Designing a minibinder against human glutathione S-transferase Mu 1

Human glutathione S-transferase Mu 1 is a detoxifying enzyme that attaches glutathione to electrophilic compounds. The site addressed here combines a basic patch, a hydrophobic helical face and several surrounding loops, and the binder is a 69-residue helical protein. Every structure and outcome below is a computational prediction, and none comes from an experiment.

Target sequence: PMILGYWDIRGLAHAIRLLLEYTDSSYEEKKYTMGDAPDYDRSQWLNEKFKLGLDFPNLPYLIDGAHKITQSNAILCYIARKHNLCGETEEEKIRVDILENQTMDNHMQLGMICYNPEFEKLKPKYLEELPEKLKLYSEFLGKRPWFAGNKITFVDFLVYDVLDLHRIFEPKCLDAFPNLKDFISRFEGLEKISAYMKSSRFLPRPVFSKMAVWGNK

Starting binder: MKKRSFEEVVESLGNPSAVAAFLFFLLEFNENLLESVARALVGSEDEEDAEEFVKRFQRYMQEKREEEQ

Predicted complex (target, then binder):
């Protein structure tokens, strides 16, 4: 079975876990635990970091026999290629490429304020700007059932994650965007996803590490 | 480059909270970049110096946050 290595949080692993479950992949997890404040000890990971044969040691990683992969988006692409979830037409591939990068930007934008000690002072402006960010996703989706087109691809897992993170952050944020709410319901209604979300393996929280001001629980 | 003391680095920061947000965020999102940024802040190519700075900065910012709560 494949081995997914990451912290014992949602973070960058959520979309990967969702995709592994959706594709019915056989995998095990190596979950590393960060120590508590004030030291936030990382020795569980650092003691192994350079011993796993990773070309560019980092978290998350995926080990699948001889294939040892880092970078969360590379891991997603690897799994997706094995299951034809990367888009087929040029238009679909372009949309996949755009969203692969855009969702990381939006995930990082949320993370930047959530790790900031001044989170409470920054939150109002983030919330003020959030509808415009979501409007772009709503317009990009349009009338399509999935973000690349008529067929689900791995970027739907990334967009689902980003939208769900923002629902946790601000529960009413999707109220103005019916097609995004429909997308969330469609994604959560997928048989393998629904089953995973009910299982003991499902790890929707903590969203971020112990060092974050928001999302650490 | 010349190695800077912890105090010299912190005193040079116009917005320590923003720097903290960036560094702590990088622990989750790109640990390798964190090390590069920390080395640049300290002015040392020694990974141990970078790691020590991050640990000390984490403690420093946590203490400031608690004092303001």
């Amino acid at each position: 079975p494949m081995i997914l290595g990451y912290w014992d949080i949602r973070g960058l692993a959520h979309a990967i876990r969702l995709l592994l479950e959706y594709t019915d992949s056989s995998y095990e997890e190596k979950k590393y635990t960060m120590g508590d404040a004030p030291d936030y000890d990382r020795s569980q990971w650092l003691n192994e970091k350079f011993k796993l044969g990773l070309d560019f040691p980092n978290l998350p990683y995926l080990i699948d026999g001889a294939h040892k992969i880092t970078q969360s988006n590379a891991i997603l692409c690897y799994i997706a290629r094995k299951h034809n979830l990367c888009g087929e037409t040029e238009e679909e591939k372009i949309r996949v490429d755009i969203l692969e990068n855009q969702t990381m930007d939006n995930h990082m934008q949320l993370g930047m304020i959530c790790y900031n000690p001044e989170f409470e002072k920054l939150k109002p402006k983030y919330l003020e700007e959030l509808p415009e960010k979501l409007k772009l996703y709503s317009e990009f989706l349009g009338k399509r059932p999935w973000f690349a087109g008529n067929k689900i691809t791995f970027v739907d897992f990334l967009v689902y994650d980003v939208l769900d993170l923002h629902r946790i952050f601000e529960p009413k944020c999707l109220d103005a965007f019916p097609n995004l709410k429909d997308f969330i319901s469609r994604f959560e209604g997928l048989e393998k996803i629904s089953a995973y979300m009910k299982s003991s393996r499902f790890l929707p929280r903590p969203v971020f590490s112990k060092m974050a001001v928001w999302g650490n629980k | 480059m010349k190695k800077r003391s912890f105090e010299e680095v912190v005193e040079s920061l116009g917005n320590p909270s923003a720097v903290a947000a960036f560094l702590f965020f990088l622990l989750e999102f790109n640990e390798n970049l964190l090390e590069s940024v920390a080395r640049a802040l300290v002015g040392s190519e020694d990974e141990e110096d970078a790691e020590e700075f991050v640990k000390r900065f984490q403690r420093y910012m946590q203490e400031k946050r608690e004092e303001e709560q």

At the outset, the binder's second helix lays Ala21, Phe22, Phe24, Phe25 and Phe29 against the target, around Met112, Tyr115, Phe208 and Met211. From the third helix, Glu31 pairs with target Arg42 and Lys49, while the fourth helix meets the target's Pro38 to Tyr40 loop. Each round makes replacements in the incumbent, the best binder so far.

Round 1 makes Ser17Tyr, Glu28Asp and Glu31Asp, and computed binding goes up slightly. Tyr17 adds target Pro117 to its contact with Glu118. Asp28 keeps a hydrogen bond to target Tyr115 and gains one to Ser209. Asp31 retains both salt bridges, trading a hydrogen bond to target Trp45 for a backbone bond to Asn58. All three carry forward, their contributions unresolved.

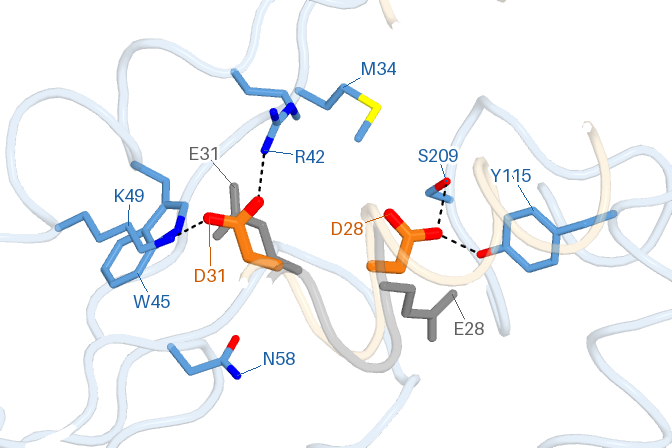
Glu28Asp and Glu31Asp, with old side chains gray, new ones orange, and target residues including Arg42, Lys49 and Tyr115 blue. The close-ups each come from a single predicted structure, whose polar contacts are dashed; the text follows the consensus of the predictions, so the two can differ.

With Phe24Met, Asp31Trp and Leu34Tyr in round 2, the modelled interface deteriorates sharply. No reliable pose emerges. The incumbent's Phe24 rests on target Tyr115 and Met211, and its Asp31 pairs with the basic patch, so losing either the ring or the charge could be responsible.

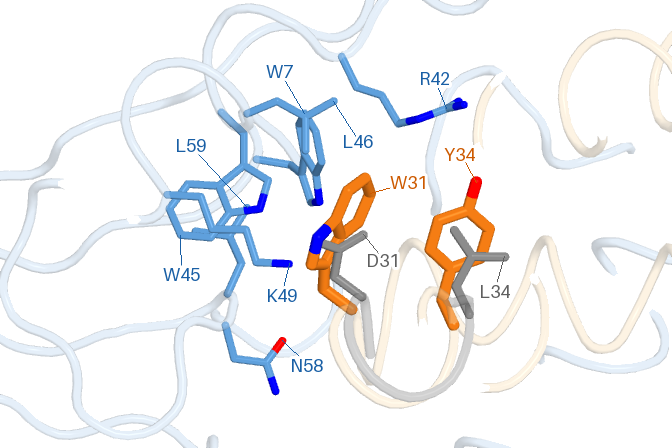
Asp31Trp and Leu34Tyr with target Arg42, Trp45 and Lys49.

Round 3, with Tyr17Leu, Asp28Ser and Glu51Gln, underperforms in silico. Leu17 keeps the tyrosine's partners, but Ser28 loses the bond to target Ser209 and the packing against Tyr115. Binder Phe25 also leaves target Met112. A looser central fit may explain the decline.

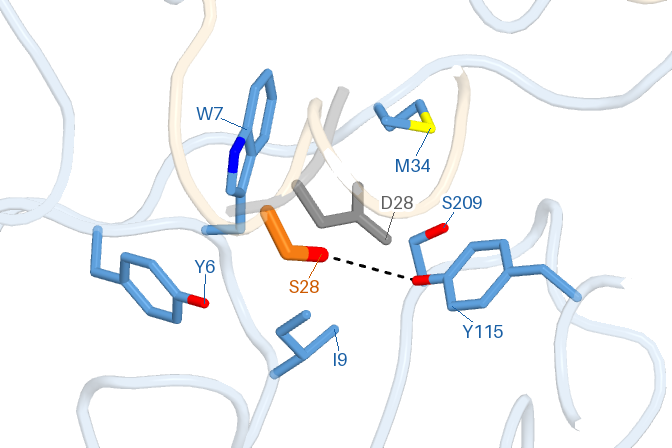
Asp28Ser with target Tyr6, Tyr115 and Ser209.

Phe24Trp and Asp28Phe follow in round 4, and computed binding goes down. Both original residues touch target Tyr115, so enlarging them together might crowd it, but the pose is too uncertain to tell.

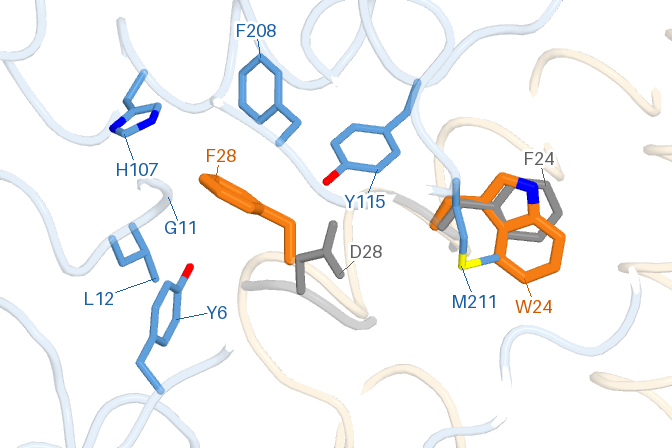
Asp28Phe and Phe24Trp with target Tyr115, Phe208 and Met211.

Round 5 brings Ala18Ser and Ala21Trp, and the design underperforms badly in silico. The model cannot settle on a placement. Ala18 only grazes target Asn116, whereas Ala21 sits against Tyr115 and Asn116, where I suspect an indole cannot fit in place of a methyl group.

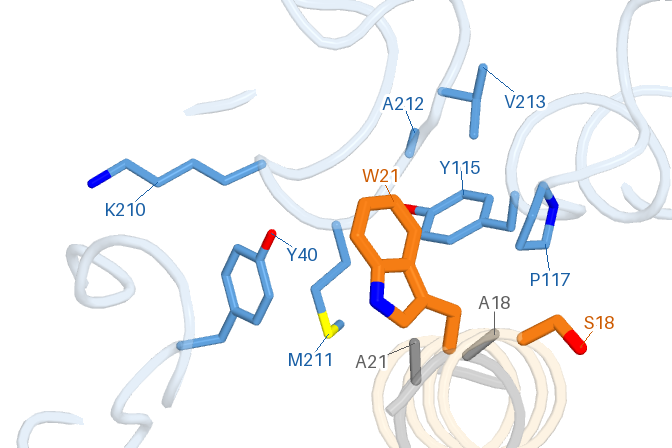
Ala21Trp and Ala18Ser, the old binder overlaid on the new pose, with target Tyr115, Pro117 and Met211.

In round 6, Tyr17Gln, Phe24Tyr and Leu27Arg make the modelled interface deteriorate. There are no trustworthy new contacts to read. Leu27 lies against target Arg42 and Met211, so arginine there could bring like charges together, while Tyr24 adds a hydroxyl to a largely nonpolar contact.

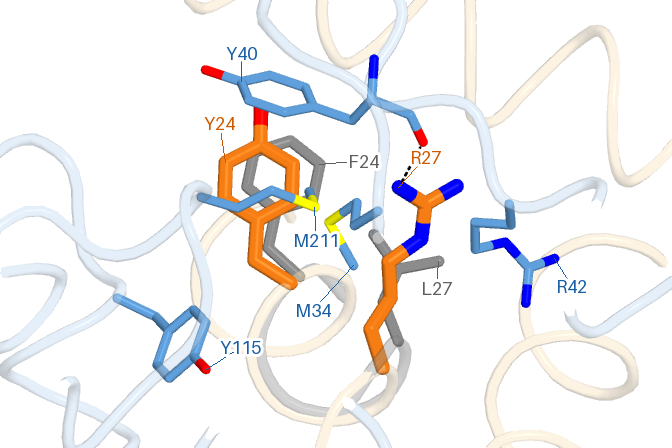
Leu27Arg and Phe24Tyr with target Arg42, Tyr115 and Met211.

Round 7 tries Asp31Glu and Gln58Gly, leaving computed binding about level. Glu31 keeps both salt bridges and reaches target Trp45, suggesting that either acid serves. Gly58 gives up most of the glutamine's packing against target Tyr40 and Met211. The incumbent stays.

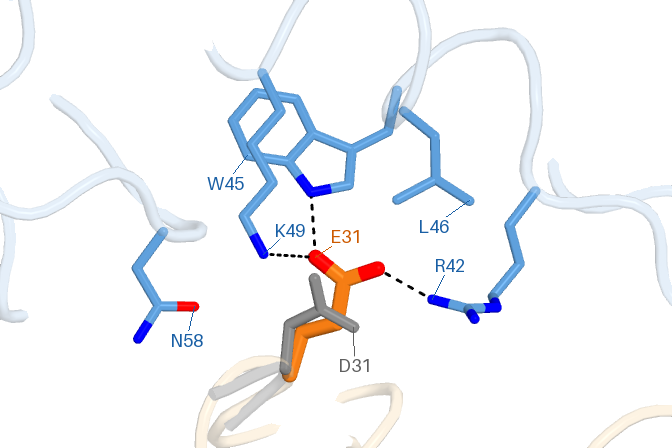
Asp31Glu with target Arg42, Trp45 and Lys49.

Leu27Ile, Asp28Tyr and Arg65Ile, in round 8, roughly match the incumbent in silico and are not kept. Ile27 retains the leucine's partners, and Ile65 shifts from target Val213 to Pro117. Tyr28 exchanges the aspartate's hydrogen bonds for one to target His107 and lies against Ile9, Gly11, Tyr115 and Phe208. Aromatic packing may compensate for the lost polar bonds.

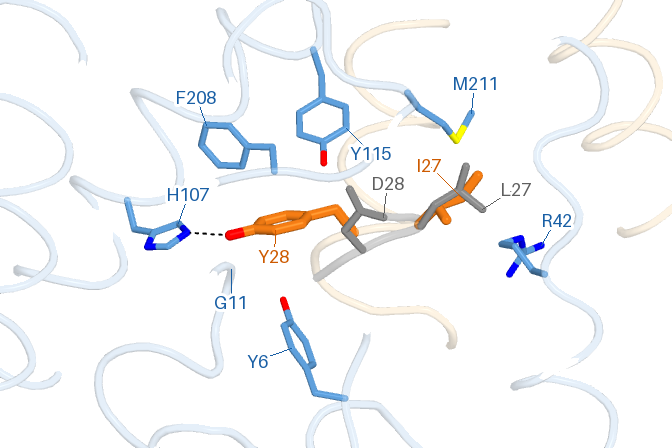
Asp28Tyr and Leu27Ile with target Arg42, His107, Tyr115 and Phe208.

Round 9 makes Tyr17Ser and Phe22Leu, and the modelled interface holds steady. Ser17 still touches target Pro117 and Glu118, and Leu22 still covers target Met112. Neither ring appears essential, though the incumbent remains.

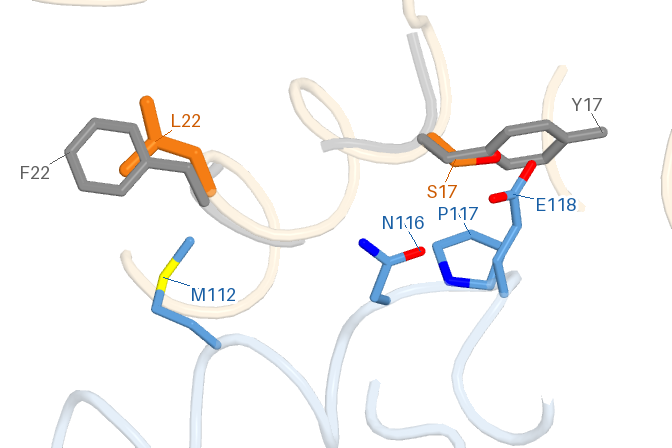
Tyr17Ser and Phe22Leu with target Met112, Pro117 and Glu118.

After Ala21Val and Leu27Glu in round 10, computed binding goes down steeply. The pose is unresolved. Branched valine may be too wide against target Tyr115 and Asn116, and glutamate, although near target Arg42, replaces a nonpolar contact with Met211.

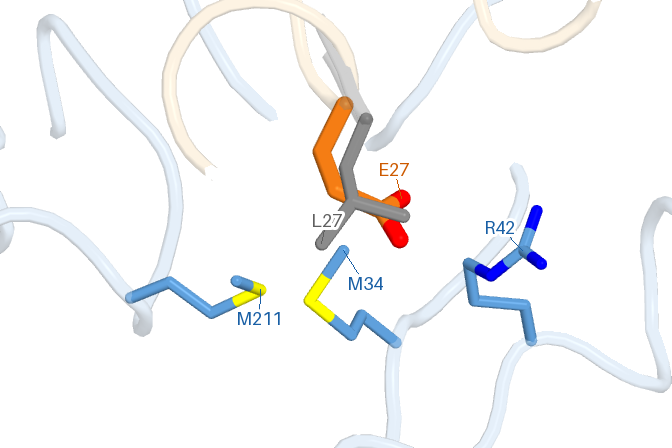
Leu27Glu with target Met34, Arg42 and Met211.

Round 11 combines Ala21Tyr with Asp31His and heavily underperforms in silico. No dependable complex is predicted. The pair adds bulk against target Tyr115 and removes the carboxylate serving Arg42 and Lys49, for which a mostly neutral histidine is probably a poor substitute.

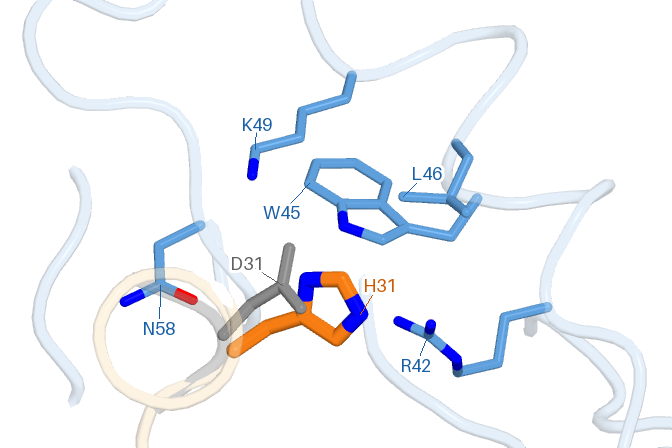
Asp31His with target Arg42, Trp45 and Lys49.

Round 12 introduces Gln58Ala and Gln62Arg in the fourth helix, and the modelled interface improves. Ala58 keeps contact with target Tyr40 but releases Met211. Where Gln62 only brushed target Tyr40, the longer Arg62 hydrogen-bonds to it and leans on Ala37. Binder Arg65 also gains target Pro117. Both replacements enter the incumbent.

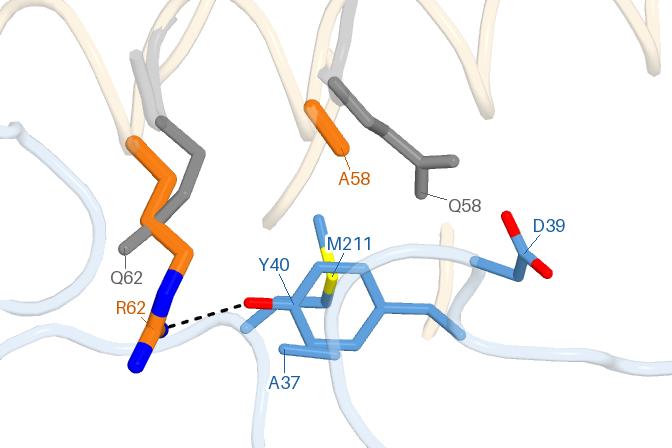
Gln58Ala and Gln62Arg with target Ala37, Tyr40 and Met211.

With Tyr17Ser and Arg62Gln in round 13, computed binding hardly moves. Ser17 loses target Pro117, and Gln62 loses the arginine's contacts except for a light touch on target Tyr40. This hints that Ala58 mattered in the previous gain, although it is never tested alone. Tyr17 and Arg62 stay.

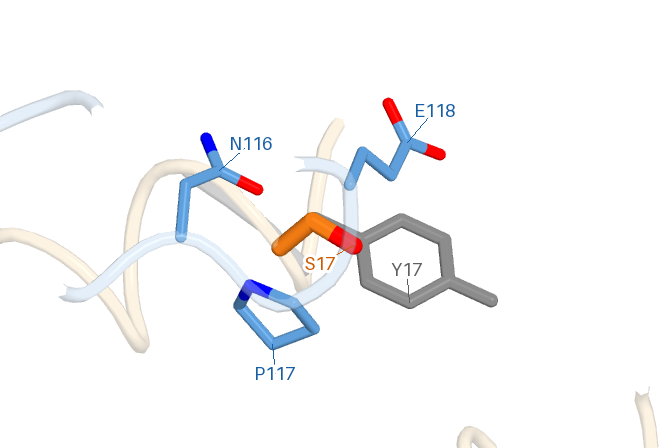
Tyr17Ser with target Asn116, Pro117 and Glu118.

Round 14 pairs Tyr17Trp with Asn32Met and underperforms in silico. Trp17 keeps the same partners, but Met32 cannot reproduce the asparagine's hydrogen bonds to target Lys49 and the Pro57 backbone. That loss seems the likeliest cause, although binder Arg62 also lets go of the target.

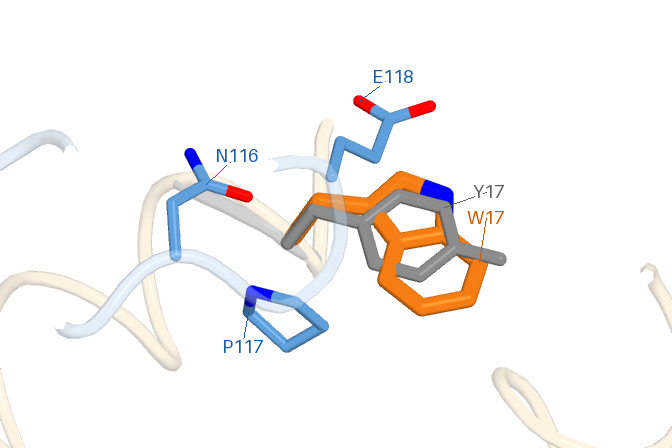
Tyr17Trp with target Asn116, Pro117 and Glu118.

Phe24Tyr and Asp31Leu make up round 15, and the modelled interface deteriorates severely. The binder has no convincing placement. Leucine is close to aspartate in size but cannot form salt bridges with target Arg42 and Lys49, which points to charge. The added hydroxyl near target Met211 may contribute too.

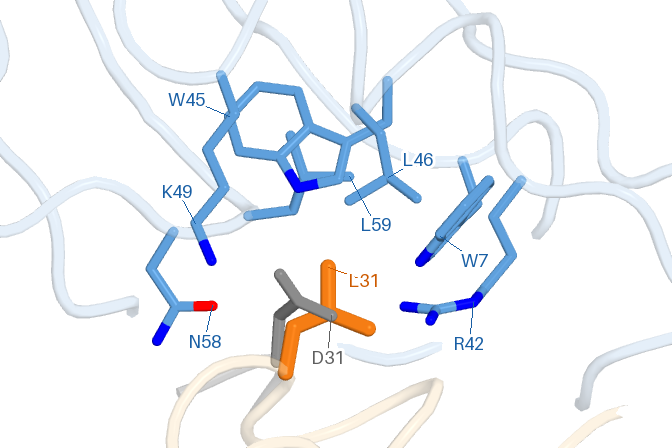
Asp31Leu with target Arg42, Trp45 and Lys49.

In round 16, Leu27Ala and Val54Leu together outperform the incumbent in silico. Ala27 gives up packing against target Arg42 and Met211 and makes a backbone hydrogen bond to Trp7, perhaps because a smaller side chain lets the helix approach. Leu54 just reaches target Arg42, where valine had no consistent contact. Both carry forward.

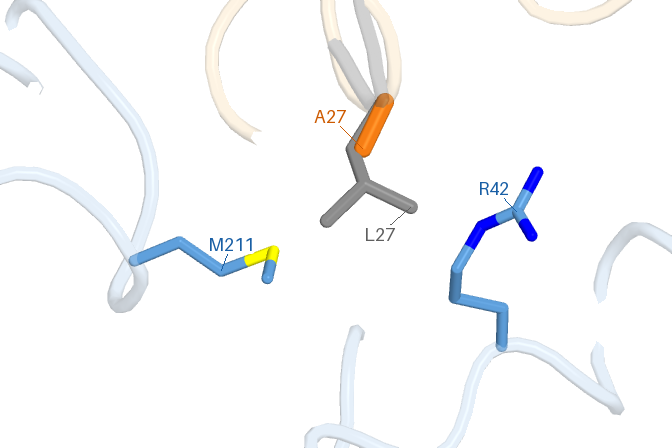
Leu27Ala with target Arg42 and Met211.

Round 17 tests Ala21Leu and Arg59Tyr, and computed binding goes far down. The geometry is again uncertain. Leucine may crowd target Tyr115 and Asn116, like the other enlargements of binder Ala21, while tyrosine forfeits the arginine's salt bridge to target Asp39.

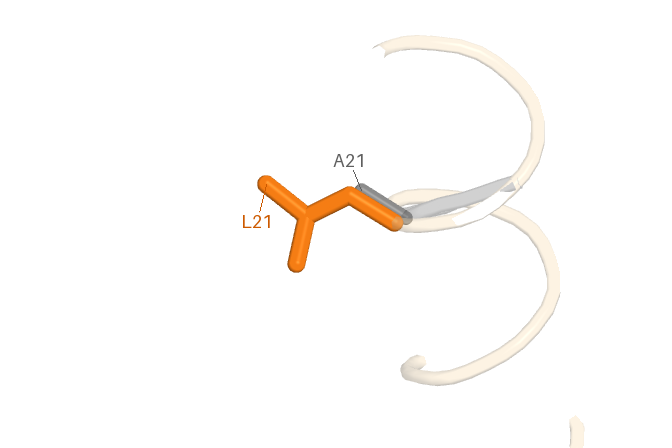
Ala21Leu, the old binder overlaid on the new pose, with no target residue near enough to draw.

Tyr17Phe and Ala18Glu leave the modelled interface about as good in round 18, and neither is adopted. Phe17 still covers target Pro117 and Glu118, so the hydroxyl looks dispensable. Glu18 merely skims target Met112 and Asn116, as expected at a tolerant rim.

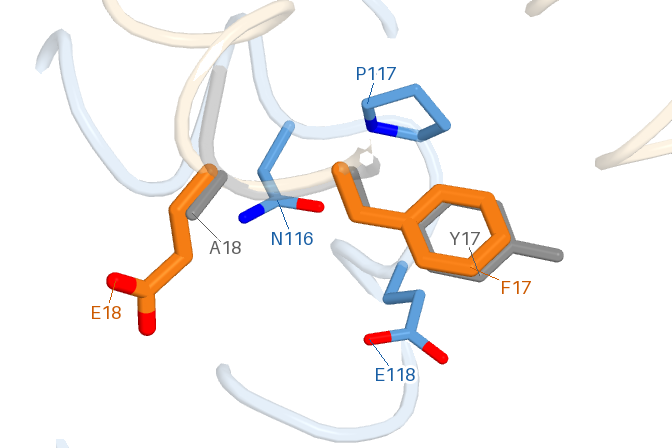
Tyr17Phe and Ala18Glu with target Asn116, Pro117 and Glu118.

Round 19 makes Phe25Leu, Phe29Thr and Leu34Phe, with computed binding essentially unchanged. Leu25 preserves the ring's contacts along the target helix. Thr29 keeps target Leu12 and picks up Met108 but loses Gly11, His107 and Phe208, while Phe34 settles against target Arg42. Gains may offset losses, and the incumbent stands.

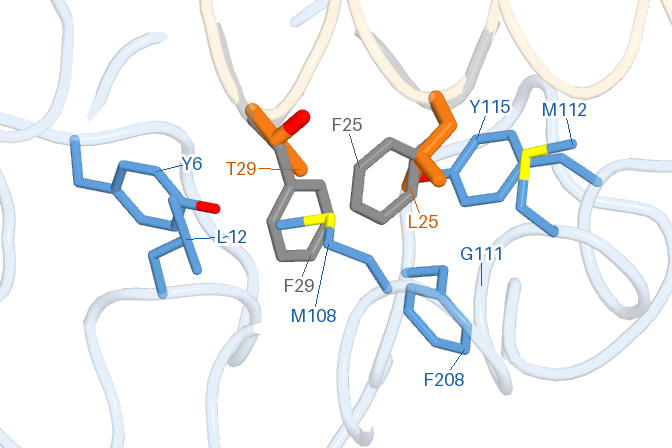
Phe25Leu and Phe29Thr with target Leu12, Met108, Met112 and Tyr115.

The best design is therefore that of round 16, carrying Ser17Tyr, Leu27Ala, Glu28Asp, Glu31Asp, Val54Leu, Gln58Ala and Gln62Arg. It far outperforms the start in silico, with moderate confidence in its predicted interface.

Final binder: MKKRSFEEVVESLGNPYAVAAFLFFLADFNDNLLESVARALVGSEDEEDAEEFLKRFARYMREKREEEQ

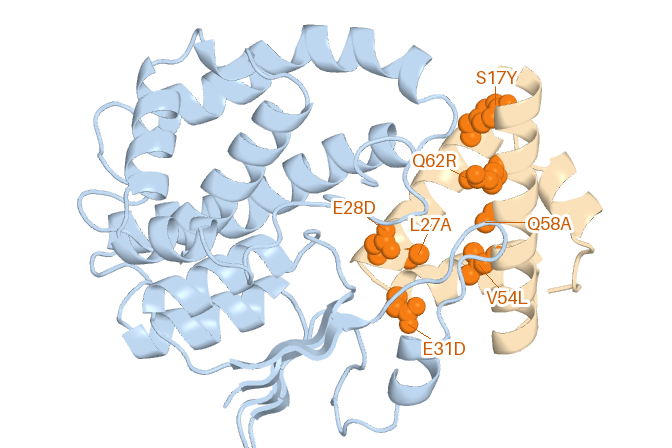
The final complex, with the target pale blue, the binder pale orange and side chains that differ from the start as orange spheres.

Because replacements always come in groups, preferences at single positions remain inferences. The predictions most consistently favor an acid at binder position 31, facing target Arg42 and Lys49, alanine at 21, against target Tyr115 and Asn116, and phenylalanine at 24, on target Met211. They also favor keeping the hydrogen bonds of binder Asn32 and hydrophobic side chains at 22 and 25, where phenylalanine or leucine can cover target Met112.

Binder position 28 accepts a hydrogen-bonding acid or a well-packed tyrosine beside target Tyr115, and positions 17 and 29 allow some variety. Alanines at 27 and 58 accompany predicted gains, alongside Leu54 and Arg62 respectively. The things to avoid, on these predictions, are extra bulk at 21, loss of the negative charge at 31 and, less certainly, replacing Phe24 or putting a charge at 27.